A valine on a strand of Arabidopsis thaliana origin of replication complex subunit 2 (ORC2) lay at the centre of the site, offering both backbone hydrogen bonding and a nonpolar side chain to a 126-residue nanobody. All structures and binding effects were computed, not measured, and may be mistaken.

Target: MEDIENIEEDEYGFSRNYFLAKELGGASKRSAHKLSDIHIVDEQELRETASTIEMKHSKEISELMSDYKTMYSKWVFELRCGFGLLMYGFGSKKALVEDFASASLTDYSVVVINGYLPSVNLKQVLLALAELLSELLKCKRKSSGSLSKGQETFPSRSMDDILSFLHGPQSGDKDCFICVVVHNIDGPALRDPESQQTLARLSSCSHIRLVASIDHVNAPLLWDKKMVHKQFNWLWHHVPTFAPYNVEGVFFPLVLAQGSTAQTAKTAAIVLQSLTPNGQNVFKILAEYQLSHPDEDGMPTDDLYSASRERFFVSSQVTLNSHLTEFKDHELVKTKRNSDGQECLNIPLTSDAIRQLLLDLNQ

Starting nanobody: QVQLQESGGGLVQPGGSLRLSCAASGFTFSLQAMYWVRQAPEKGLEWVSTISVGGGWTYYADSVKGRFTVSRDNAKNTLYLQMNSLKPEDAAQYYCARGEGAFYPMTKAPSWMDVRGQGTQVTVSS

The predicted pose of the binder on its target:
């Protein structure tokens, strides 16, 4: 927890930290007013300014990357000792982690999980890891026979069964493990407690090692003490890169849960389109209410239920709560209480962004 | 649209060498890990090698280790496979492929990999 807060106080980082705070609009006052004004002024000018900033500090960033490369051999040693590596810091860490893997993990079996994608399917991941582990354990017999079919397959097994298999083949061969690279273990499809418990159990397998990155400031809240100390066994590495989120940013709002307006209507629309039609319609009701009531703190939950039920988008409070849980898990909606003590729901986007979101959804 | 076009195959004697190329277009080549796979007659696709986005991280099937070298040129959107010390067992139709989605192994071609080209035939005759 302290390590994430210290990102802003990096000894290299006074001018970088000041500039990042200014550019990210982390001060909500500037973001709320200036983003509305900047919608009028020019979104393209903001992108050009960000590119110029990267160019101005290119030598410092290059020297920083060179320093990280000197740590690669230590990171490999840490993986061999049974630790998980957790990379945190400002900027996309995808290129750094892939460069580490390319330089140092060539002799290991490696799997990549793009945790920033909403389509991550952990059962598919576990099935593939079980097949790969089976092949690796057979390789220590100096046999590389190709099996024709049907042996040790798991087409209908539960995730618990697959995890039990991954724990079962205990080997004394310390070079017989799979490195799992997880870009954004705090990603939207992975943030739920069941997914994190699955990842923790995977990490505790003797033949599995994790290298993961986080960007969400609340990522450490995903783990309890047992998960951190007995299962993930993280070593925390502060690796600010200041690299743009060219890939992750489309799918994961990486302005990092500080109430920033960096999540755009486009990224929210992509997430919403992955939901059921009824879930999308419930969200539209909330969005239209918020646009028509700009001076309120959001829509009371009871009013949303009544409106959704009248339109047959939900049949019960339980169904509505399921949709609301999904919205909160993807950070599309926040809750707060109004002056009357009622629970109210709020979309943390500007009115212009909500209007654009509604246009994108009606396509 | 996404296109992958393999070339460079041919007939070679045992112990000989070939260099395969795969020209890519219609997607951001520099952001994707790439695969070489091969298919012998009456067999399924067999994974041959994987190369990372940056080009420096490579994996090989045990049957080709030490003989094959995968490389890429991101500026030219081209994937290469240098094959040395070819054996009759290496005779196959060779394809390049990309993986898509949230998960890809470096040491095995996933079943959802994107194989789109006609491939290039490698024949090894004594």
């Amino acid at each position: 927890m302290e390590d994430i807060e210290n990102i802003e106080e990096d000894e290299y980082g006074f001018s970088r930290n000041y500039f990042l705070a200014k550019e990210l609009g982390g001060a909500s006052k500037r973001s709320a007013h200036k983003l509305s004004d900047i919608h009028i002024v020019d979104e393209q000018e903001l992108r050009e300014t960000a590119s110029t900033i990267e160019m101005k500090h290119s030598k410092e960033i290059s020297e920083l990357m060179s320093d990280y490369k000197t740590m690669y051999s230590k990171w490999v040693f840490e993986l061999r000792c049974g630790f998980g590596l957790l990379m945190y810091g400002f900027g996309s860490k995808k290129a750094l982690v892939e460069d580490f893997a390319s330089a140092s993990l060539t002799d290991y079996s490696v799997v990549v999980i793009n945790g920033y994608l909403p389509s991550v399917n952990l059962k598919q991941v576990l099935l593939a890891l079980a097949e790969l582990l089976s092949e690796l354990l057979k390789c220590k017999r100096k046999s590389s026979g190709s099996l024709s079919k049907g042996q040790e397959t798991f087409p209908s097994r539960s995730m618990d069964d697959i995890l039990s298999f991954l724990h079962g083949p205990q080997s004394g061969d310390k070079d017989c493990f799979i490195c799992v690279v997880v870009h954004n273990i705090d990603g939207p499809a992975l943030r739920d407690p069941e997914s994190q418990q699955t990842l923790a159990r995977l990490s505790s397998c003797s033949h599995i090692r994790l290298v993961a990155s986080i960007d969400h400031v609340n990522a450490p809240l995903l783990w309890d003490k047992k998960m951190v100390h007995k299962q993930f066994n993280w070593l925390w590495h502060h690796v600010p890169t200041f690299a743009p989120y060219n890939v992750e940013g489309v799918f994961f709002p990486l302005v990092l849960a500080q109430g920033s307006t960096a999540q755009t209507a486009k990224t929210a629309a992509i997430v919403l389109q992955s939901l059921t039609p009824n879930g999308q319609n419930v969200f539209k009701i909330l969005a239209e209410y918020q646009l028509s009531h700009p001076d309120e703190d959001g829509m009371p939950t009871d009013d949303l239920y009544s409106a959704s039920r009248e339109r047959f988008f939900v049949s019960s409070q339980v169904t509505l709560n399921s949709h609301l849980t999904e919205f909160k898990d993807h950070e599309l909606v926040k809750t707060k209480r109004n002056s009357d003590g009622q629970e109210c729901l709020n979309i943390p986007l500007t009115s212009d962004a909500i209007r654009q979101l509604l246009l994108d959804l009606n396509q | 649209q996404v296109q992958l076009q393999e070339s460079g195959g041919g007939l070679v004697q045992p112990g000989g060498s070939l260099r395969l190329s795969c020209a890519a277009s219609g997607f951001t080549f520099s952001l994707q890990a790439m695969y070489w796979v091969r298919q012998a007659p009456e067999k399924g696709l067999e994974w041959v090698s994987t190369i990372s986005v940056g080009g420096g991280w490579t994996y090989y099937a045990d049957s080709v280790k030490g003989r094959f070298t995968v490389s890429r040129d991101n500026a030219k959107n081209t994937l290469y496979l240098q094959m040395n010390s070819l054996k009759p067992e290496d005779a196959a139709q060779y394809y390049c492929a990309r993986g898509e989605g949230a998960f890809y192994p470096m040491t095995k071609a996933p079943s959802w990999m994107d194989v789109r080209g006609q491939g290039t035939q490698v024949t090894v005759s004594s």

Residues were numbered sequentially along each chain, not by an antibody scheme. That valine, Val112, paired backbones with Tyr104 in the nanobody's CDR3 loop, while CDR2 lay against a neighbouring target helix and loop. The starting nanobody served as the first working design.

Round 1 combined S52T in CDR2 with M106Y in CDR3. Ser52 had no stable contact, whereas Met106 paired backbones with target Val110 and rested against Val110 and Val112. The double mutant looked like a large step backward in predicted binding. No reliable pose emerged. Tyrosine may have been too bulky beside the strand, but the mutations were not tested separately.

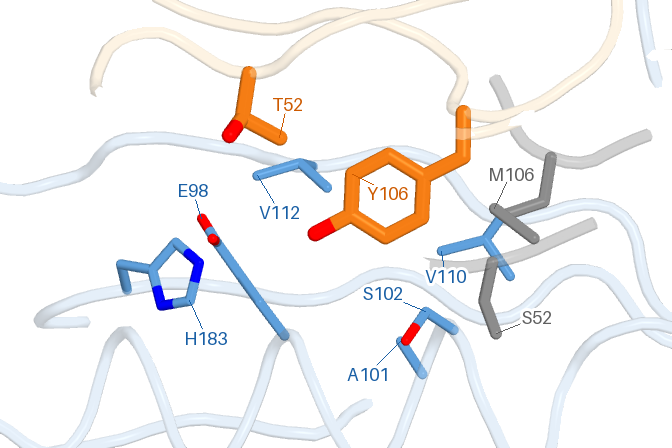
M106Y and S52T near target Glu98, Val110 and Val112, with old side chains gray, new ones orange and target residues blue. In every panel, a dashed line is a polar contact in that particular model; the description keeps to bonds found in a majority of the models.

Round 2 paired A102E with M106V, again replacing the methionine on target Val110 and Val112. Binder Ala102 shared a backbone hydrogen bond with target Asn114 and touched Leu117 and Val120. With both swapped in, the nanobody ended up a far weaker predicted binder. It could not be placed with confidence. Either a charge beside nonpolar residues or the loss of methionine's reach could have been responsible.

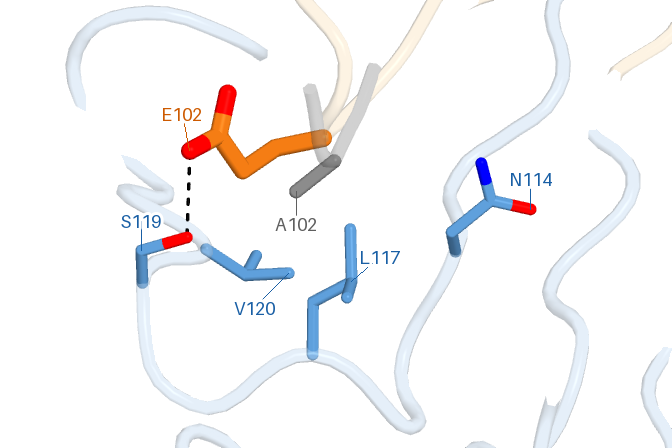
A102E beside target Asn114, Leu117, Ser119 and Val120.

Round 3 introduced G101P and A102G in CDR3. Gly101 only grazed target Asn114 and Leu117, next to Ala102's contacts with Asn114, Leu117 and Val120. The complex was predicted to be tighter, and this variant became the working design. Both new residues hydrogen-bonded to Asn114 through their backbones, alanine's packing disappeared, and binder Phe103 traded target Val111 for Gln124. A rigid proline beside a flexible glycine may have fitted the loop to the strand, though neither could be credited alone.

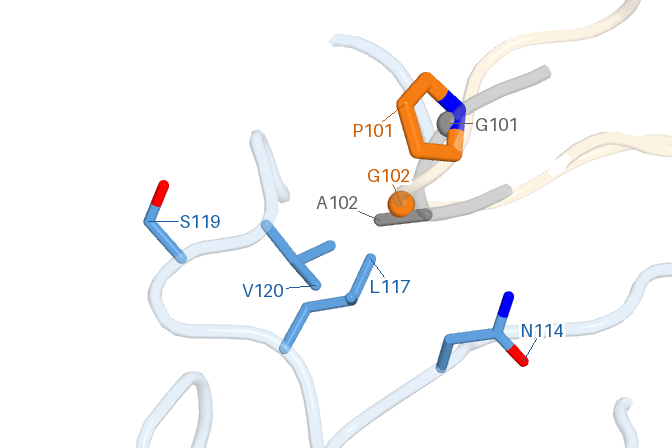
G101P and A102G beside target Asn114, Leu117 and Val120.

Round 4 tested G102L, at a glycine whose only contact was its backbone bond to target Asn114. The mutation seemed to hurt modelled binding. The nanobody adopted another pose, with Leu102 pairing with target Val110 and Val112 instead, suggesting that the original alignment accommodated leucine poorly.

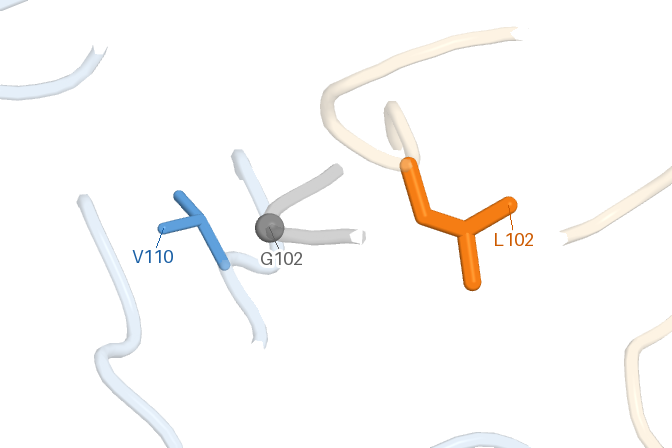
G102L near target Val110, with the old binder laid onto the new pose.

Round 5 made F103R in CDR3, replacing a ring that lay against target strand residue Ile113 and helix residues Gln124, Val125 and Ala128. In this variant, predicted recognition of the target was poorer. In a different pose, Arg103 formed a salt bridge with target Glu98 and touched Val112, but also approached the positive Lys94. The largely nonpolar patch that held the ring probably disfavored a charge.

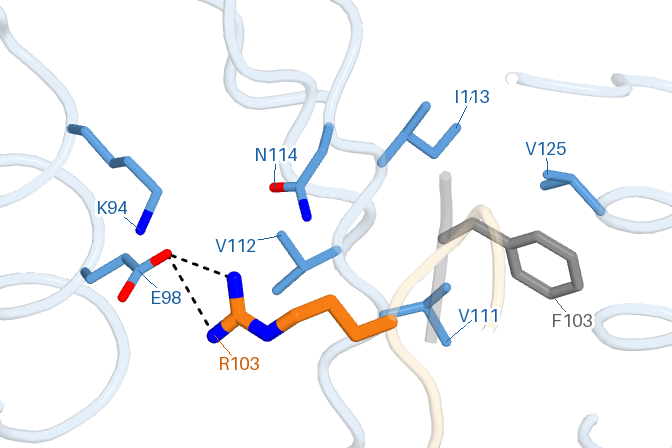
F103R with target Lys94, Glu98, Val112, Ile113 and Val125.

Round 6 examined V53Y in CDR2, where valine made no lasting contact. The mutant looked like a wash in predicted binding and was not kept. Tyr53 met target Lys94 and Val247, binder Thr28 reached target Ile270 and Gln273, and binder Ser111 bonded to target Glu131. These additions did not explain the unchanged outcome.

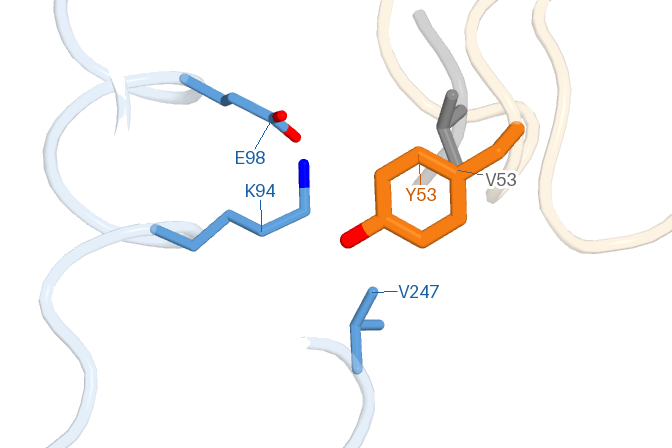
V53Y near target Lys94, Glu98 and Val247.

Round 7 replaced the same unengaged valine through V53E. With glutamate in place, the nanobody came out a stronger predicted binder, and the mutation was carried forward. Glu53 sat close to target Glu98, a like charge, which did not account for the gain. Attraction to the nearby target Lys94 was one possible cause.

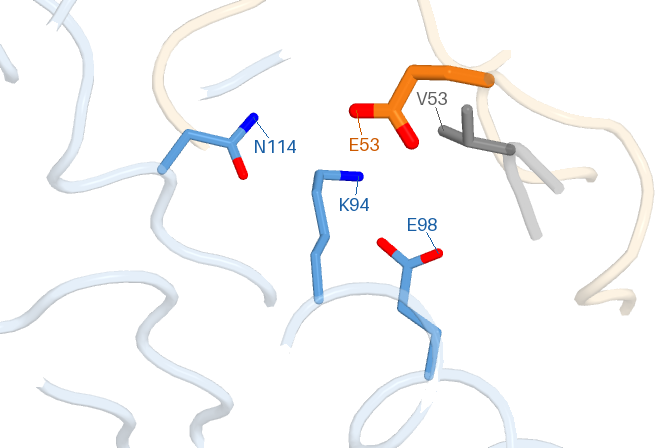
V53E near target Lys94, Glu98 and Asn114.

Round 8 applied F103M to the ring seated on target Ile113, Gln124, Val125 and Ala128. The modelled complex held far less tightly than that of the working design. Met103 touched target Val111, Val125 and Ala128, but the pose moved, binder Trp57 left target Ala101, Val110 and Val112, and binder Gln1 met the target's C-terminus. Nonpolar character alone appeared insufficient, implying that the ring's shape mattered.

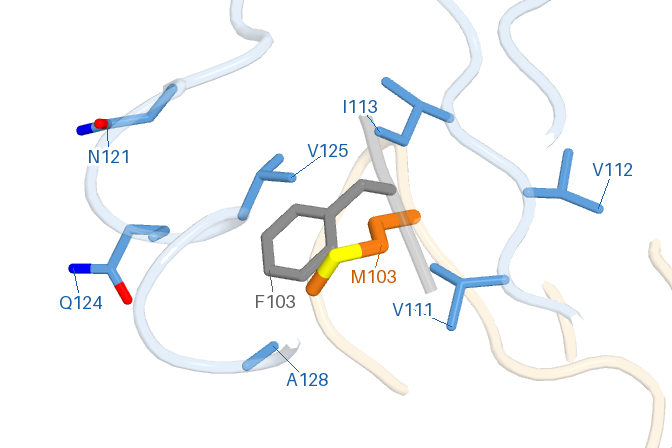
F103M among target Val111, Ile113, Gln124, Val125 and Ala128.

Round 9 tested P105L in CDR3, where proline only brushed target Val110, Val111 and Leu132. The mutation appeared to impair predicted binding. Leu105 settled against Val111, but the nanobody shifted and its Trp57 lost target Ala101 and Ser102. Leucine may have been too long for the space.

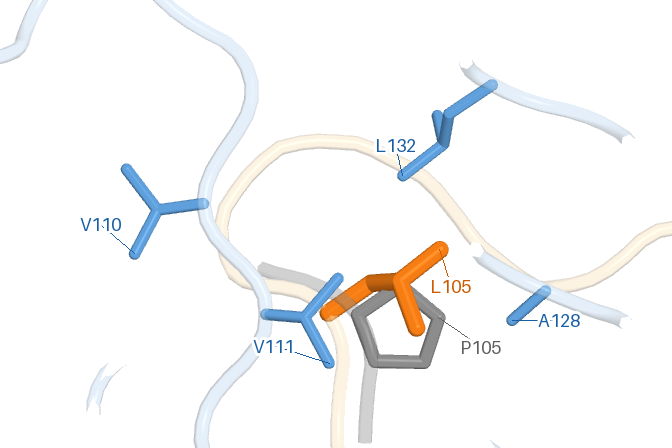
P105L near target Val110, Val111, Ala128 and Leu132.

Round 10 made P105T at the same lightly engaged proline. Computed recognition of the target was poorer in this variant. Thr105 only skimmed target Val110 and Val111, and a displaced pose again separated binder Trp57 from target Ala101 and Ser102. A hydroxyl probably suited these nonpolar surroundings badly.

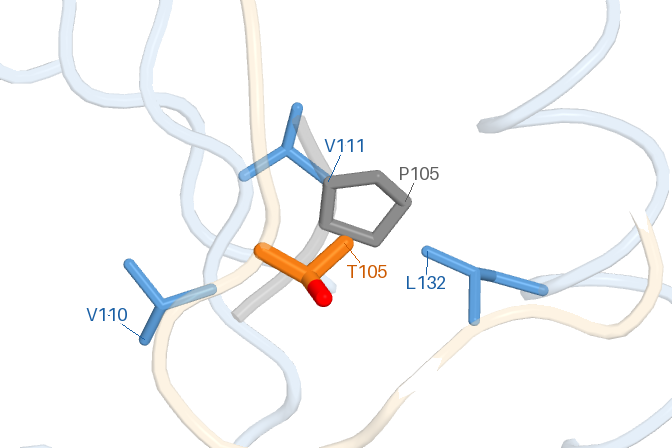
P105T near target Val110, Val111 and Leu132.

Round 11 tried P105V, again replacing the proline that skirted target Val110, Val111 and Leu132. The mutant looked like a large improvement in predicted binding and became the working design. Val105 nestled against both Val111 and Leu132. Binder Pro101 lost its bond to target Asn114, and binder Tyr59 moved its hydrogen bond from the backbone of target Leu105 to that of Thr106. Shorter than leucine and lacking threonine's hydroxyl, valine seemed to match the gap in both size and chemistry.

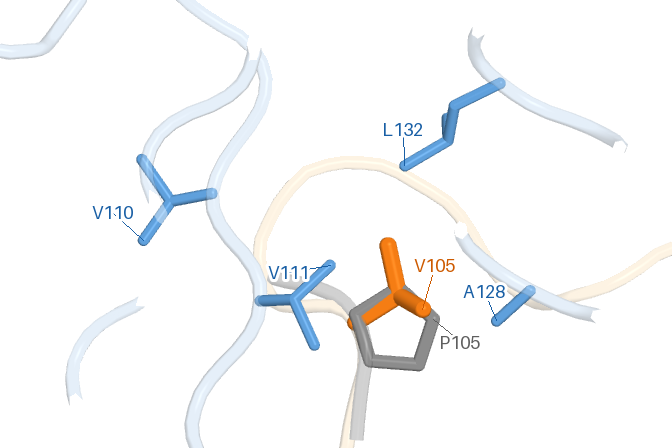
P105V near target Val110, Val111, Ala128 and Leu132.

Round 12 introduced W57S in CDR2, where tryptophan spanned target helix residues Glu98, Ala101 and Ser102 and strand residues Val110 and Val112. The swap left a far weaker predicted binder. Ser57 only hydrogen-bonded to Glu98. Binder Glu53 lost a salt bridge that it made with target Lys94 in the working design, and binder Tyr59 lost its bond to Thr106. A small polar group apparently could not replace the indole's broad surface.

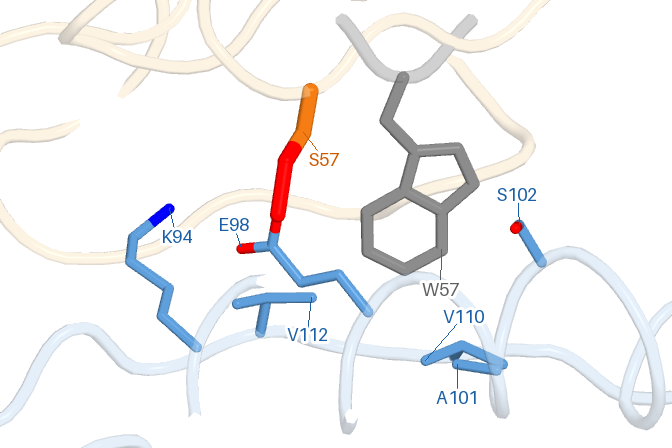
W57S facing target Glu98, Ala101, Ser102, Val110 and Val112.

Round 13 combined Y59L in CDR2 with Y104M in CDR3. Tyr59 bonded to the backbone of target Thr106, while Tyr104 paired with and leaned on target Val112. The resulting complex was predicted to be less tight. Leu59 made no stable contact, whereas Met104 kept both interactions with Val112. The pose slid, costing binder Met106 its packing on target Val110 and binder Thr107 its hydrogen bond there. Losing the Tyr59 hydroxyl was a plausible cause, but neither mutation was isolated.

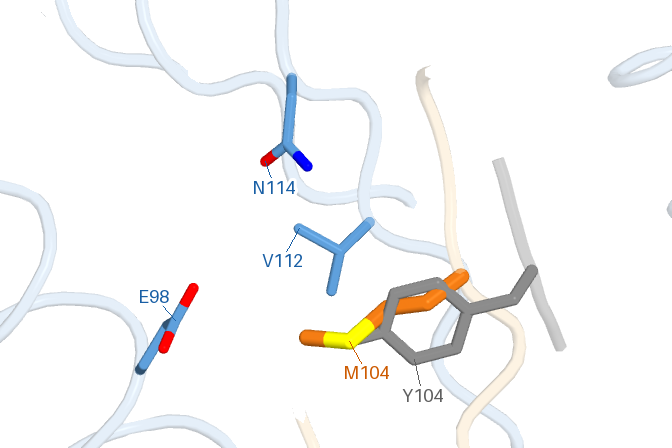
Y104M near target Glu98, Val112 and Asn114.

Round 14 tested G102Y at the glycine paired with target Asn114. The mutation seemed to hurt computed binding. Tyr102 kept the backbone bond and reached target Ser119, Val120, Asn121 and Val125, but binder Phe103 lost target Ile113 and Gln124. As with leucine, bulk here probably disturbed the seating of the loop.

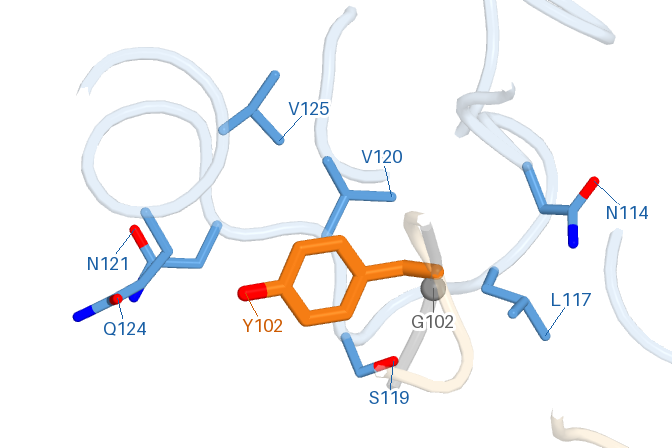
G102Y among target Asn114, Ser119, Val120, Asn121 and Val125.

The best design overall came from round 11. It carried V53E, G101P, A102G and P105V and, with a confidently modelled interface, was predicted to bind far better than the start.

Final nanobody: QVQLQESGGGLVQPGGSLRLSCAASGFTFSLQAMYWVRQAPEKGLEWVSTISEGGGWTYYADSVKGRFTVSRDNAKNTLYLQMNSLKPEDAAQYYCARGEPGFYVMTKAPSWMDVRGQGTQVTVSS

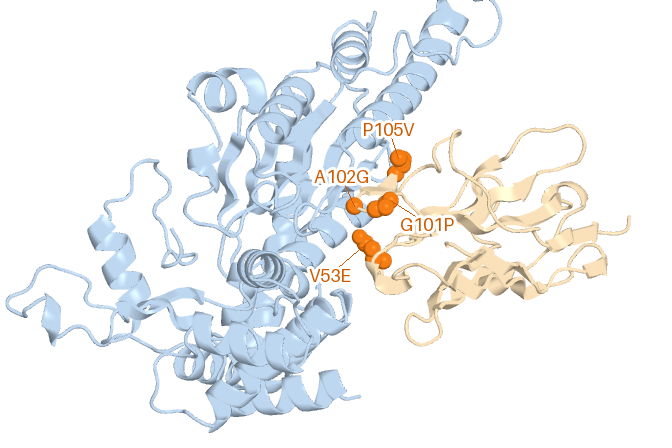
The final complex, with the target pale blue, the binder pale orange and side chains that differ from the start as orange spheres.

The predictions favored a CDR3 that ran along the target strand, pairing the backbones of binder residues 102, 104 and 106 with target Asn114, Val112 and Val110. Within that loop they favored proline and glycine together at 101 and 102, phenylalanine at 103 against target Ile113 and Val125, and a compact nonpolar valine at 105 against target Val111 and Leu132. In CDR2 they favored a broad tryptophan at 57 and a glutamate at 53, which in the final model engaged target Lys94 and Asn114. Binder Lys108 also formed a salt bridge with target Glu135, though it was never varied.

The predictions disfavored bulk at 102, arginine or methionine at 103, a longer or polar side chain at 105, and serine at 57. Retaining binder Tyr59, Tyr104 and Met106 appeared prudent, although that evidence came only from paired mutations. Extra contacts at the periphery did not rescue predicted binding when the central packing was disturbed.